The target was adenylosuccinate lyase from Sphingobacterium hungaricum.

Target sequence: MFDAKKIEELSIVLRNFKAMDFSLSDLDGITLKDLLQLSISYQYKQVGWRAAWVLETVVLANPSYLLAIQDELIESLSVQKDWSSLRSYSKILMELTNPKKSFSLSKEQEEIIIEDTFNWMIDIDCPLAVRCNCMDILYQLSSEHEWIKDELIEQINLFLKTPTPALASRGNKILKRILNS

Starting minibinder sequence: GENVFEFFDEDMAEMIDSLIYEYAFSKGYTVEEIIKRLGISREQLKKLVEEWFNDDEILRELFN

Predicted complex (target, then binder):
Amino acid sequence: MFDAKKIEELSIVLRNFKAMDFSLSDLDGITLKDLLQLSISYQYKQVGWRAAWVLETVVLANPSYLLAIQDELIESLSVQKDWSSLRSYSKILMELTNPKKSFSLSKEQEEIIIEDTFNWMIDIDCPLAVRCNCMDILYQLSSEHEWIKDELIEQINLFLKTPTPALASRGNKILKRILNS
Amino acid sequence: GENVFEFFDEDMAEMIDSLIYEYAFSKGYTVEEIIKRLGISREQLKKLVEEWFNDDEILRELFN
Repeated sequence: MFDAKKIEELSIVLRNFKAMDFSLSDLDGITLKDLLQLSISYQYKQVGWRAAWVLETVVLANPSYLLAIQDELIESLSVQKDWSSLRSYSKILMELTNPKKSFSLSKEQEEIIIEDTFNWMIDIDCPLAVRCNCMDILYQLSSEHEWIKDELIEQINLFLKTPTPALASRGNKILKRILNS
Repeated sequence: GENVFEFFDEDMAEMIDSLIYEYAFSKGYTVEEIIKRLGISREQLKKLVEEWFNDDEILRELFN
């Protein structure tokens, strides 16, 4: 729990650091778990999506940090409701599910990720950034969960009926990958 | 038309995503600098941000 003075100090720090130059040590005693909690707690609204963005930046720059927060991140997926925070969470999930990386997910963790990313992707309010990330996550999991391929093809074809250029480009790339696999 | 995505492919959308987050987080770029780099209007950028992020707080921070 952080008091209002600490939250204001964090808000100033988070607004003034560039992502490329940022390190966890700049946050004096704030842990990865604290950043995660700040990103989902209504009480910390003024730092919410910025905390998620800092978390994304730090864990993508250092795989050992991602490994350290993996379980807690996956457990918090269902309670995160902010689309800007979910943009950051989905970027982290793309890394966690990347078959070219060495992260290990339990069967239960994969099922949680699949369920939540499908729910986000099909939500009518889902922004294009999150929807595109969800397609990548689900594709990356489809090699071990073959049923995903048919569902993903169906959803992408629905999106392509009224596409934007970005959605059409990403959707067609995923369809090509599925057909070639 | 008024469809700003007629100007954007996926690569431009990802570049705008990165620029917006750098602006919002680090204050390294102003909206005017983003507009100038991309060669688009302020109205086109606002519409793209609305569709790409769907987040009123990001809109207020960028365009307020």

None of these binders was made or assayed; all structures and effects on binding are computed predictions.

The first variant carried Asn54→Val, in a binder loop where the asparagine had hydrogen-bonded to the backbone of target Asp125 and rested against Pro127. Predicted affinity was lower, and the starting design remained the template. The valine variant could not be placed reliably on the target, so the lost hydrogen bond or strain from a β-branched residue were only possible explanations.

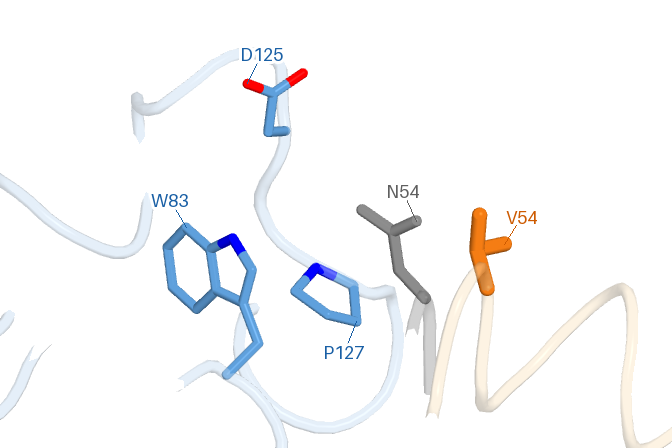
Asn54→Val near target Trp83, Asp125 and Pro127, with the old side chain gray, the new one orange and target residues blue. Only one of the repeated predictions is pictured each time, with dashes for its possible hydrogen bonds; only those that persist from model to model count as bonds in the text.

Glu6→Leu altered a binder loop residue that had no stable contact with the target. Predicted affinity was essentially unchanged, and the template stayed. Leucine found no lasting partner either, which probably explained why exchanging a charge for a hydrophobic group mattered so little.

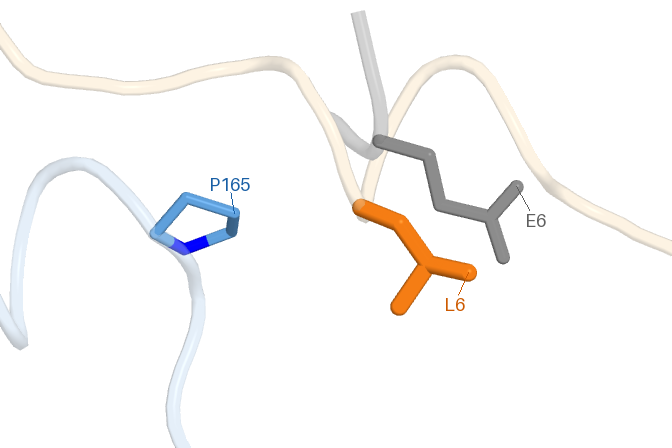
Glu6→Leu, shown with target Pro165.

In the binder's helix 1, Asp17→Glu lengthened a side chain that formed a salt bridge with target Arg87. The variant had about the same predicted affinity and was not kept. Glutamate retained that bridge, lay against Arg87 and also paired with target Lys91, while binder Tyr21 and Glu61 gained hydrogen bonds. The cost of ordering a more flexible side chain may have offset these additions.

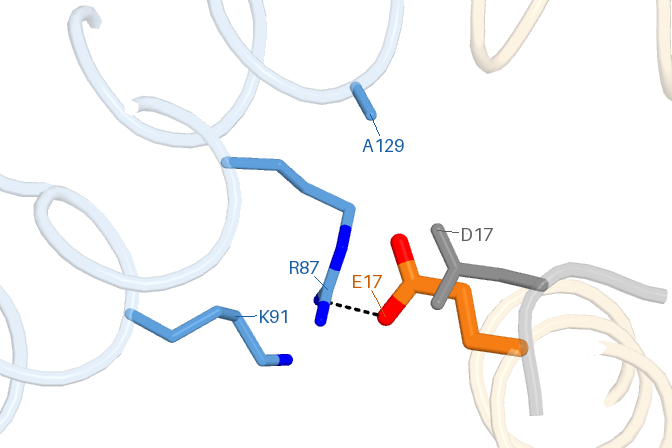
Asp17→Glu beside target Arg87, Lys91 and Ala129.

Asn54→Gly removed the loop side chain that touched target Asp125 and Pro127. Predicted affinity was higher, and this variant became the template. Glycine only grazed Pro127, but binder Phe8, Tyr21 and Asp56 gained hydrogen bonds to target Ala166, Arg87 and Ser84, respectively. Binder Asp55 lost its bond to Ser84 but also escaped the like charge of target Asp82. Glycine plausibly allowed a backbone turn that was harder for asparagine and especially valine.

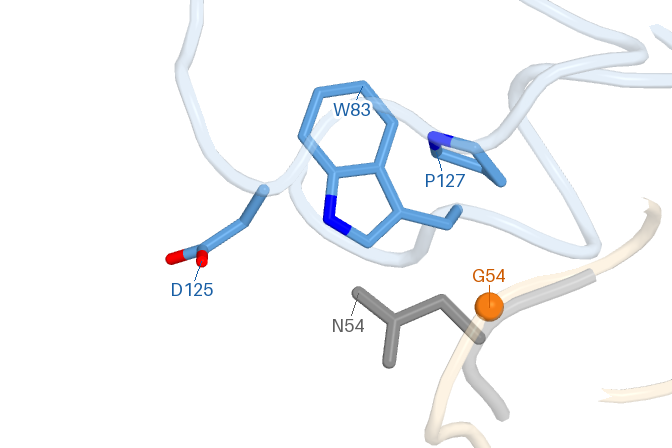
Asn54→Gly with target Trp83, Asp125 and Pro127.

Phe25→Val replaced a helix 1 ring that lay against target Trp49, Arg50 and Trp53. The result was a much lower predicted affinity. Valine reached only Trp53, and binder Glu51 and Asp56 lost hydrogen bonds to the target backbone. A short, branched side chain apparently could not cover this broad, largely aromatic surface.

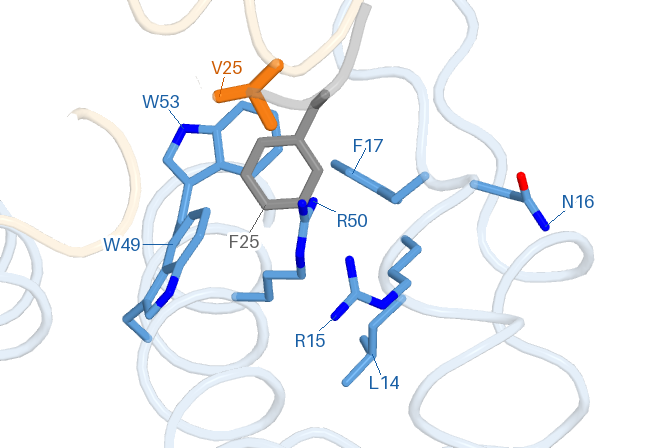
Phe25→Val among target Leu14, Phe17, Trp49, Arg50 and Trp53.

In helix 4, Glu57→Leu put a hydrophobic residue where glutamate had leaned on target Trp49. Predicted affinity came out lower. Leucine touched the same tryptophan and nothing new, while hydrogen bonds from binder Tyr21 to target Arg87 and from binder Asp56 to the target's Ser84 backbone disappeared. The added hydrophobicity seemingly did not repay those losses.

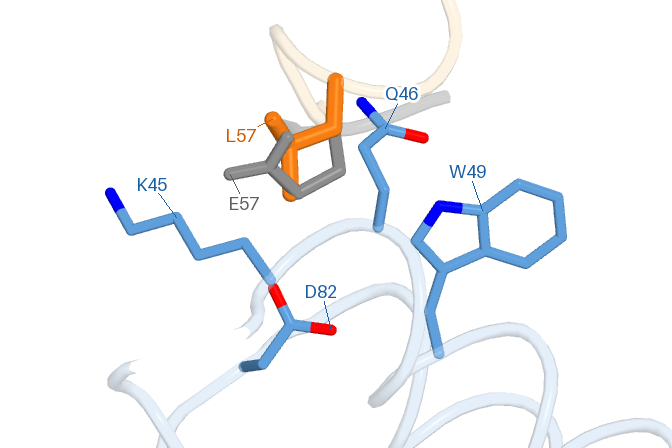
Glu57→Leu near target Lys45, Gln46, Trp49 and Asp82.

Glu6→Trp introduced a large ring at a loop position that, in the current template, just brushed target Pro165. This variant had lower predicted affinity. Tryptophan merely skimmed target Pro165 and Ala166, and binder Tyr21 lost its hydrogen bond to target Arg87. Together with the leucine variant, this suggested a position too peripheral to reward hydrophobic bulk.

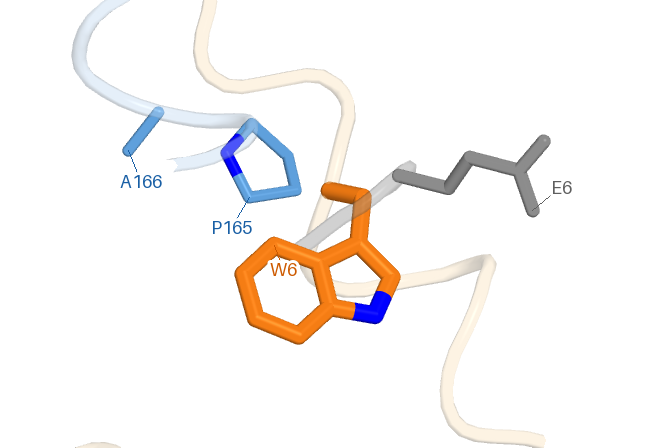
Glu6→Trp by target Pro165 and Ala166, with the old binder overlaid on the new pose.

Ile58→Leu moved the branch point of a helix 4 side chain seated against target Trp49 and Ser84. Predicted affinity was higher, so the substitution joined Gly54 in the template. Leucine kept both partners, and binder Glu10 settled against target Ala166 and Ser169, although binder Tyr21, Glu51 and Glu57 gave up contacts. Leucine's shape and greater helix propensity may have seated the binder more comfortably.

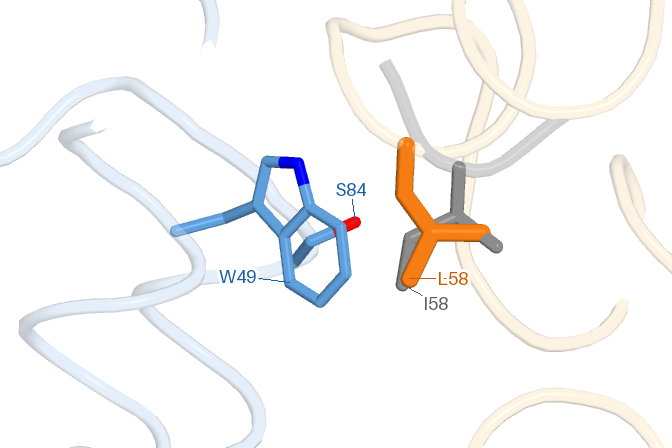
Ile58→Leu against target Trp49 and Ser84.

Phe8→His changed a loop residue that rested on target Leu128 and shared a backbone hydrogen bond with Ala166. Predicted affinity was far lower. Histidine kept neither interaction and only glanced off target Pro165, while binder Glu10 left Ala166. The smaller, more polar ring was probably a poor partner for leucine and no longer held the loop in place.

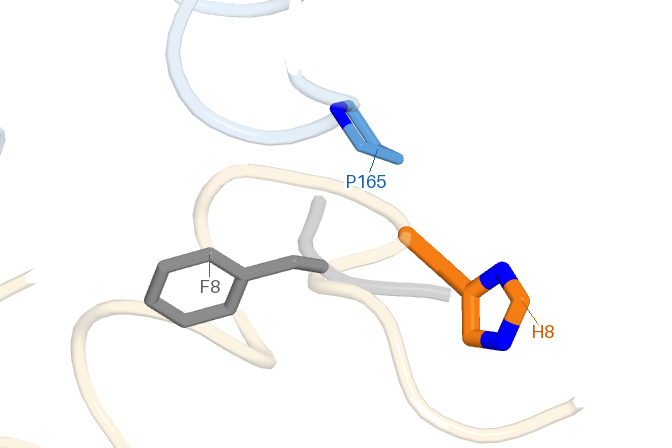
Phe8→His near target Pro165, with the old binder superimposed on the new pose.

Gly54→Ala added a methyl group where the binder loop lightly touched target Pro127. This left predicted affinity much lower. Alanine made fuller contact with Pro127, and helix 1 gained some interactions, but binder Phe8 lost its hold on target Leu128 and Ala166. Alanine, valine and asparagine together suggested that this loop worked best with glycine's backbone freedom or lack of bulk.

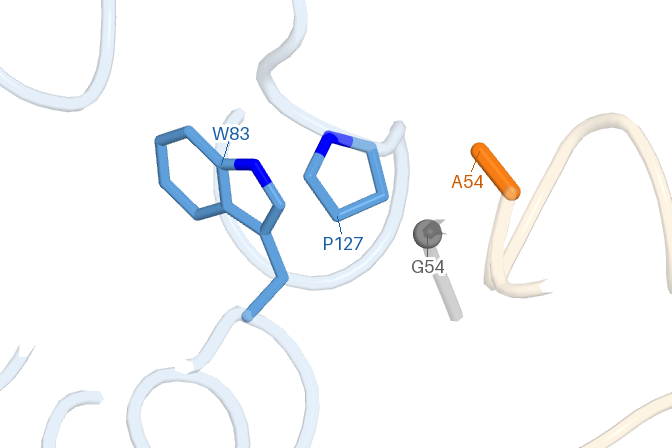
Gly54→Ala beside target Trp83 and Pro127.

In helix 3, Glu51→Ala trimmed a residue that lay against target Leu128 and hydrogen-bonded to it, backbone to backbone. The variant showed higher predicted affinity and became the template, carrying Gly54 and Leu58 along. Alanine kept only the backbone bond. Elsewhere, binder Ile20 met target Trp53, and binder Ala24 met target Trp49 and bonded through its backbone to Arg50; binder Tyr21 and Phe25 shed some contacts. The small, helix-favoring residue may have let helix 1 settle differently.

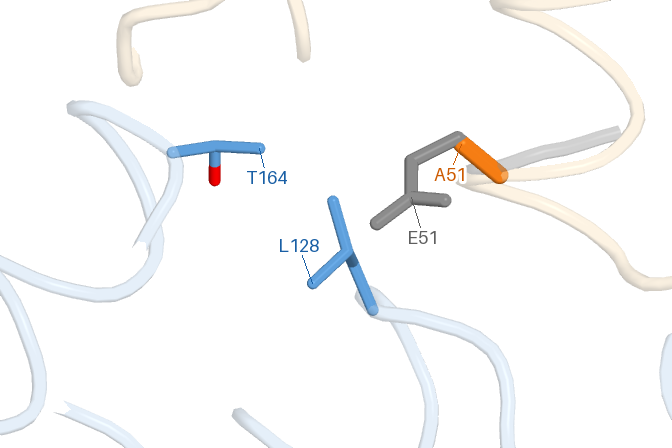
Glu51→Ala with target Leu128 and Thr164.

Glu10→Ala shortened a helix 1 side chain that touched target Ala166, hydrogen-bonded to Ser169 and formed a salt bridge with Arg170. Predicted affinity was lower than the template's. Alanine scarcely reached Ala166 and Ser169, and the recently gained contacts of binder Ile20 and Ala24 vanished. Loss of the carboxylate's polar interactions was the likeliest cause.

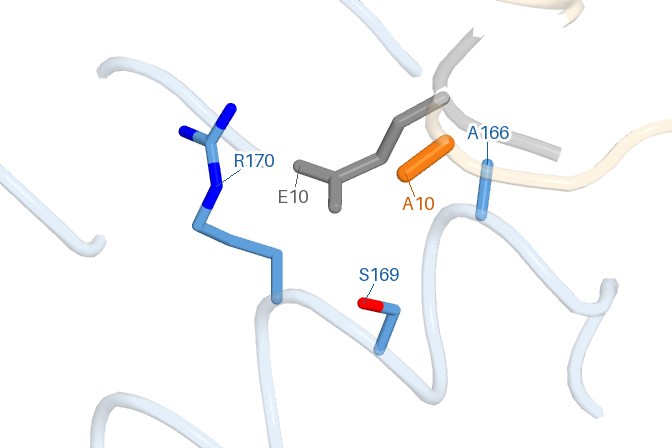
Glu10→Ala facing target Ala166, Ser169 and Arg170.

Asp56→Pro replaced a loop aspartate that sat against the like-charged target Asp82 and hydrogen-bonded to the backbones of Trp83 and Ser84 and to the serine's side chain. Predicted affinity proved far lower. Proline made no persistent target contact, and binder Glu10, Ile20 and Ala24 lost packing. The hydrogen bonds presumably outweighed any repulsion, and proline may also have distorted the loop.

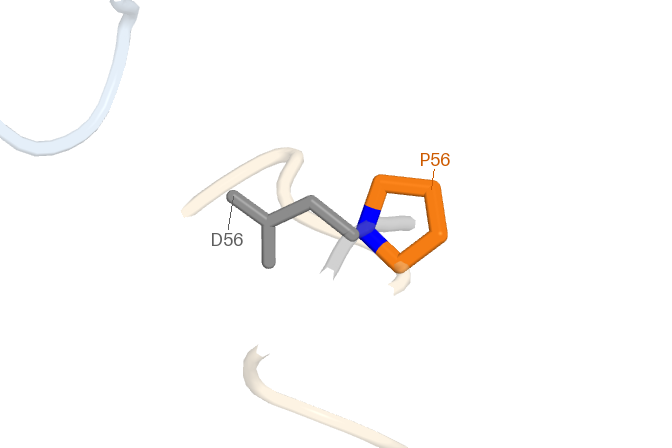
Asp56→Pro, with the old binder overlaid on the new pose and no target residue within drawing range.

Asp9→Asn neutralized a loop residue at the fringe of target Pro165 and Ala166. Lower predicted affinity followed. Asparagine made the same faint contacts, so nothing local explained the result. Farther away, binder Ile20 and Ala24 disengaged as Tyr21 and Phe25 regained their earlier contacts, hinting at an indirect effect on helix 1.

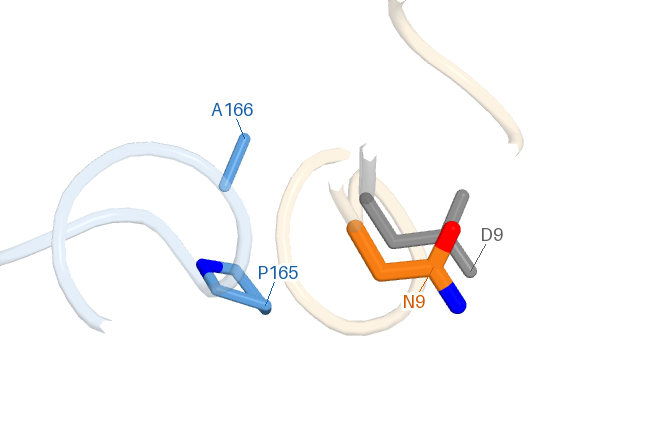
Asp9→Asn near target Pro165 and Ala166.

In helix 4, Glu61→Ile exchanged a residue that touched target Gln46 and formed a salt bridge with Arg50. The variant's predicted affinity was much lower. Isoleucine lay against target Trp49 instead, and the binder shifted, with its Ile20 and Phe53 both leaving target Trp53. The salt bridge had probably helped fix the binder's orientation.

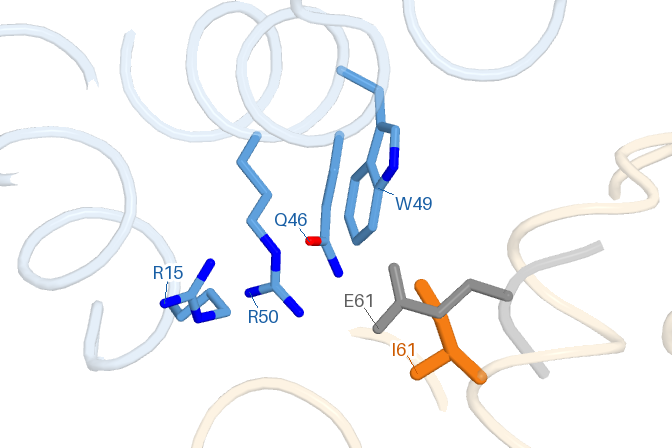
Glu61→Ile among target Arg15, Gln46, Trp49 and Arg50.

Leu58→Asn placed a polar amide where leucine nestled against target Trp49 and Ser84. Relative to the template, predicted affinity was far lower. Asparagine kept both contacts and added hydrogen bonds to target Gln46, Asp82 and Ser84, but the binder moved, and its Phe8, Glu10 and Ile20 lost packing. The new bonds likely could not pay for desolvating an amide and disturbing the wider fit.

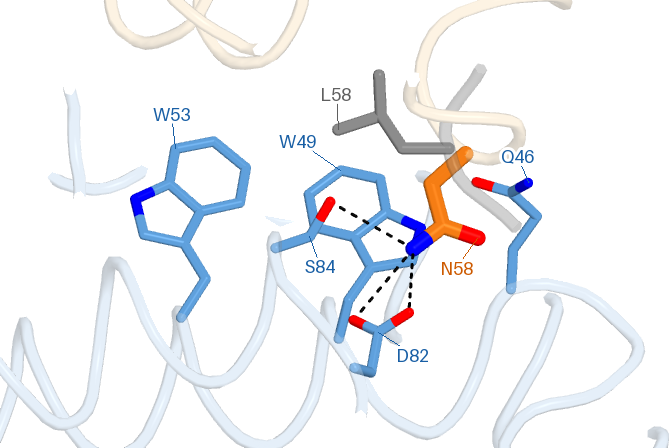
Leu58→Asn with target Gln46, Trp49, Trp53, Asp82 and Ser84.

Ala51→Val enlarged the helix 3 residue whose backbone bonded to that of target Leu128. Predicted affinity was lower. Valine preserved the bond and added packing against Leu128, but binder Ala24 lost its bond to target Arg50, and binder Phe25 left target Leu14. As with glutamate, more side chain against Leu128 seemed to come at the expense of helix 1's fit.

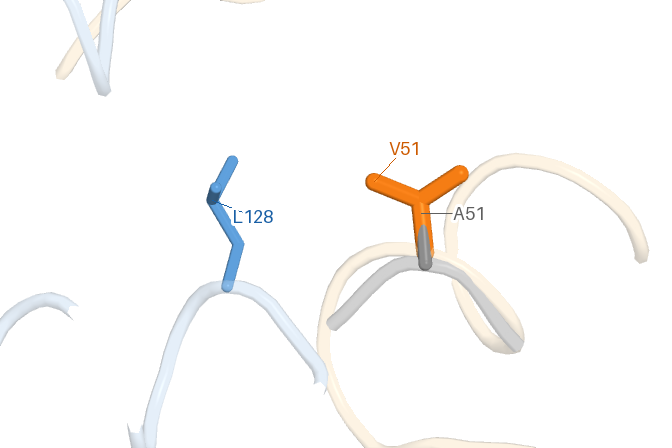
Ala51→Val beside target Leu128.

Ile20→Trp put a bulky aromatic residue in helix 1, where isoleucine touched target Trp53. It gave a much lower predicted affinity. The new ring found no consistent target contact, and binder Ala24 lost target Trp49 and Arg50, although binder Asp17 gained polar interactions. Tryptophan was probably too large for the space beside Trp53.

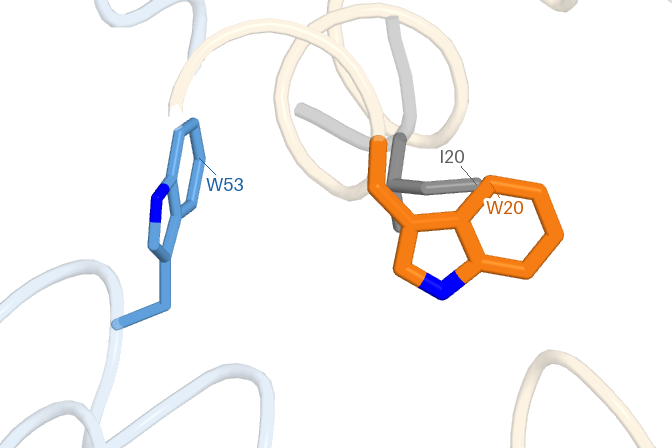
Ile20→Trp, shown with target Trp53.

The best design combined Glu51→Ala, Asn54→Gly and Ile58→Leu. Its predicted affinity was far higher than the starting design's, and its interface was modelled with confidence.

Final sequence: GENVFEFFDEDMAEMIDSLIYEYAFSKGYTVEEIIKRLGISREQLKKLVEAWFGDDELLRELFN

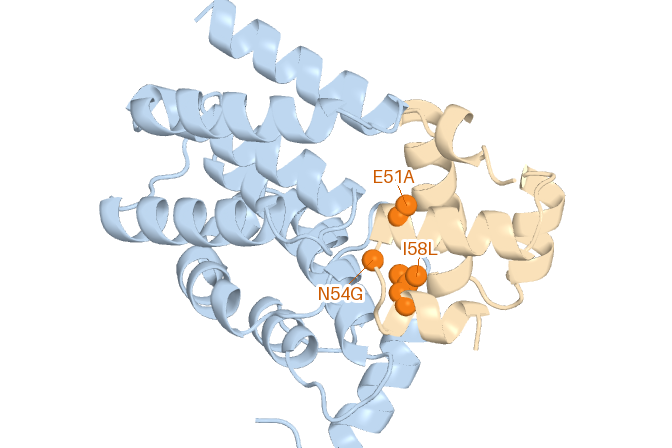
The whole final complex, with the target pale blue, the binder pale orange and the side chains that differ from the start as orange spheres.

Overall, the predictions favored well-fitted hydrophobic residues over target Trp49 and Trp53: an aromatic ring at binder position 25, leucine at 58 and a moderately sized isoleucine at 20. Binder Phe8 supplied another nonpolar anchor at target Leu128. Binder Tyr21, Ala24, Trp52 and Phe53 also lined the interface but were never substituted. Acidic side chains were favored where they had specific partners: binder Glu10 with target Ser169 and Arg170, binder Asp56 with target Trp83 and Ser84, and binder Glu61 with target Arg50. Either acid served at binder position 17, opposite target Arg87.

The predictions also favored small residues at binder positions 51 and 54, alanine and glycine respectively, apparently because they let other parts of the binder fit. They disfavored enlarging those residues, making the hydrophobic anchors polar, removing the paired acids, introducing tryptophan at 6 or 20, and the neutral replacements tried for binder Asp9 and Glu57. Extra contacts at a substituted residue did not raise predicted affinity when they displaced anchors elsewhere.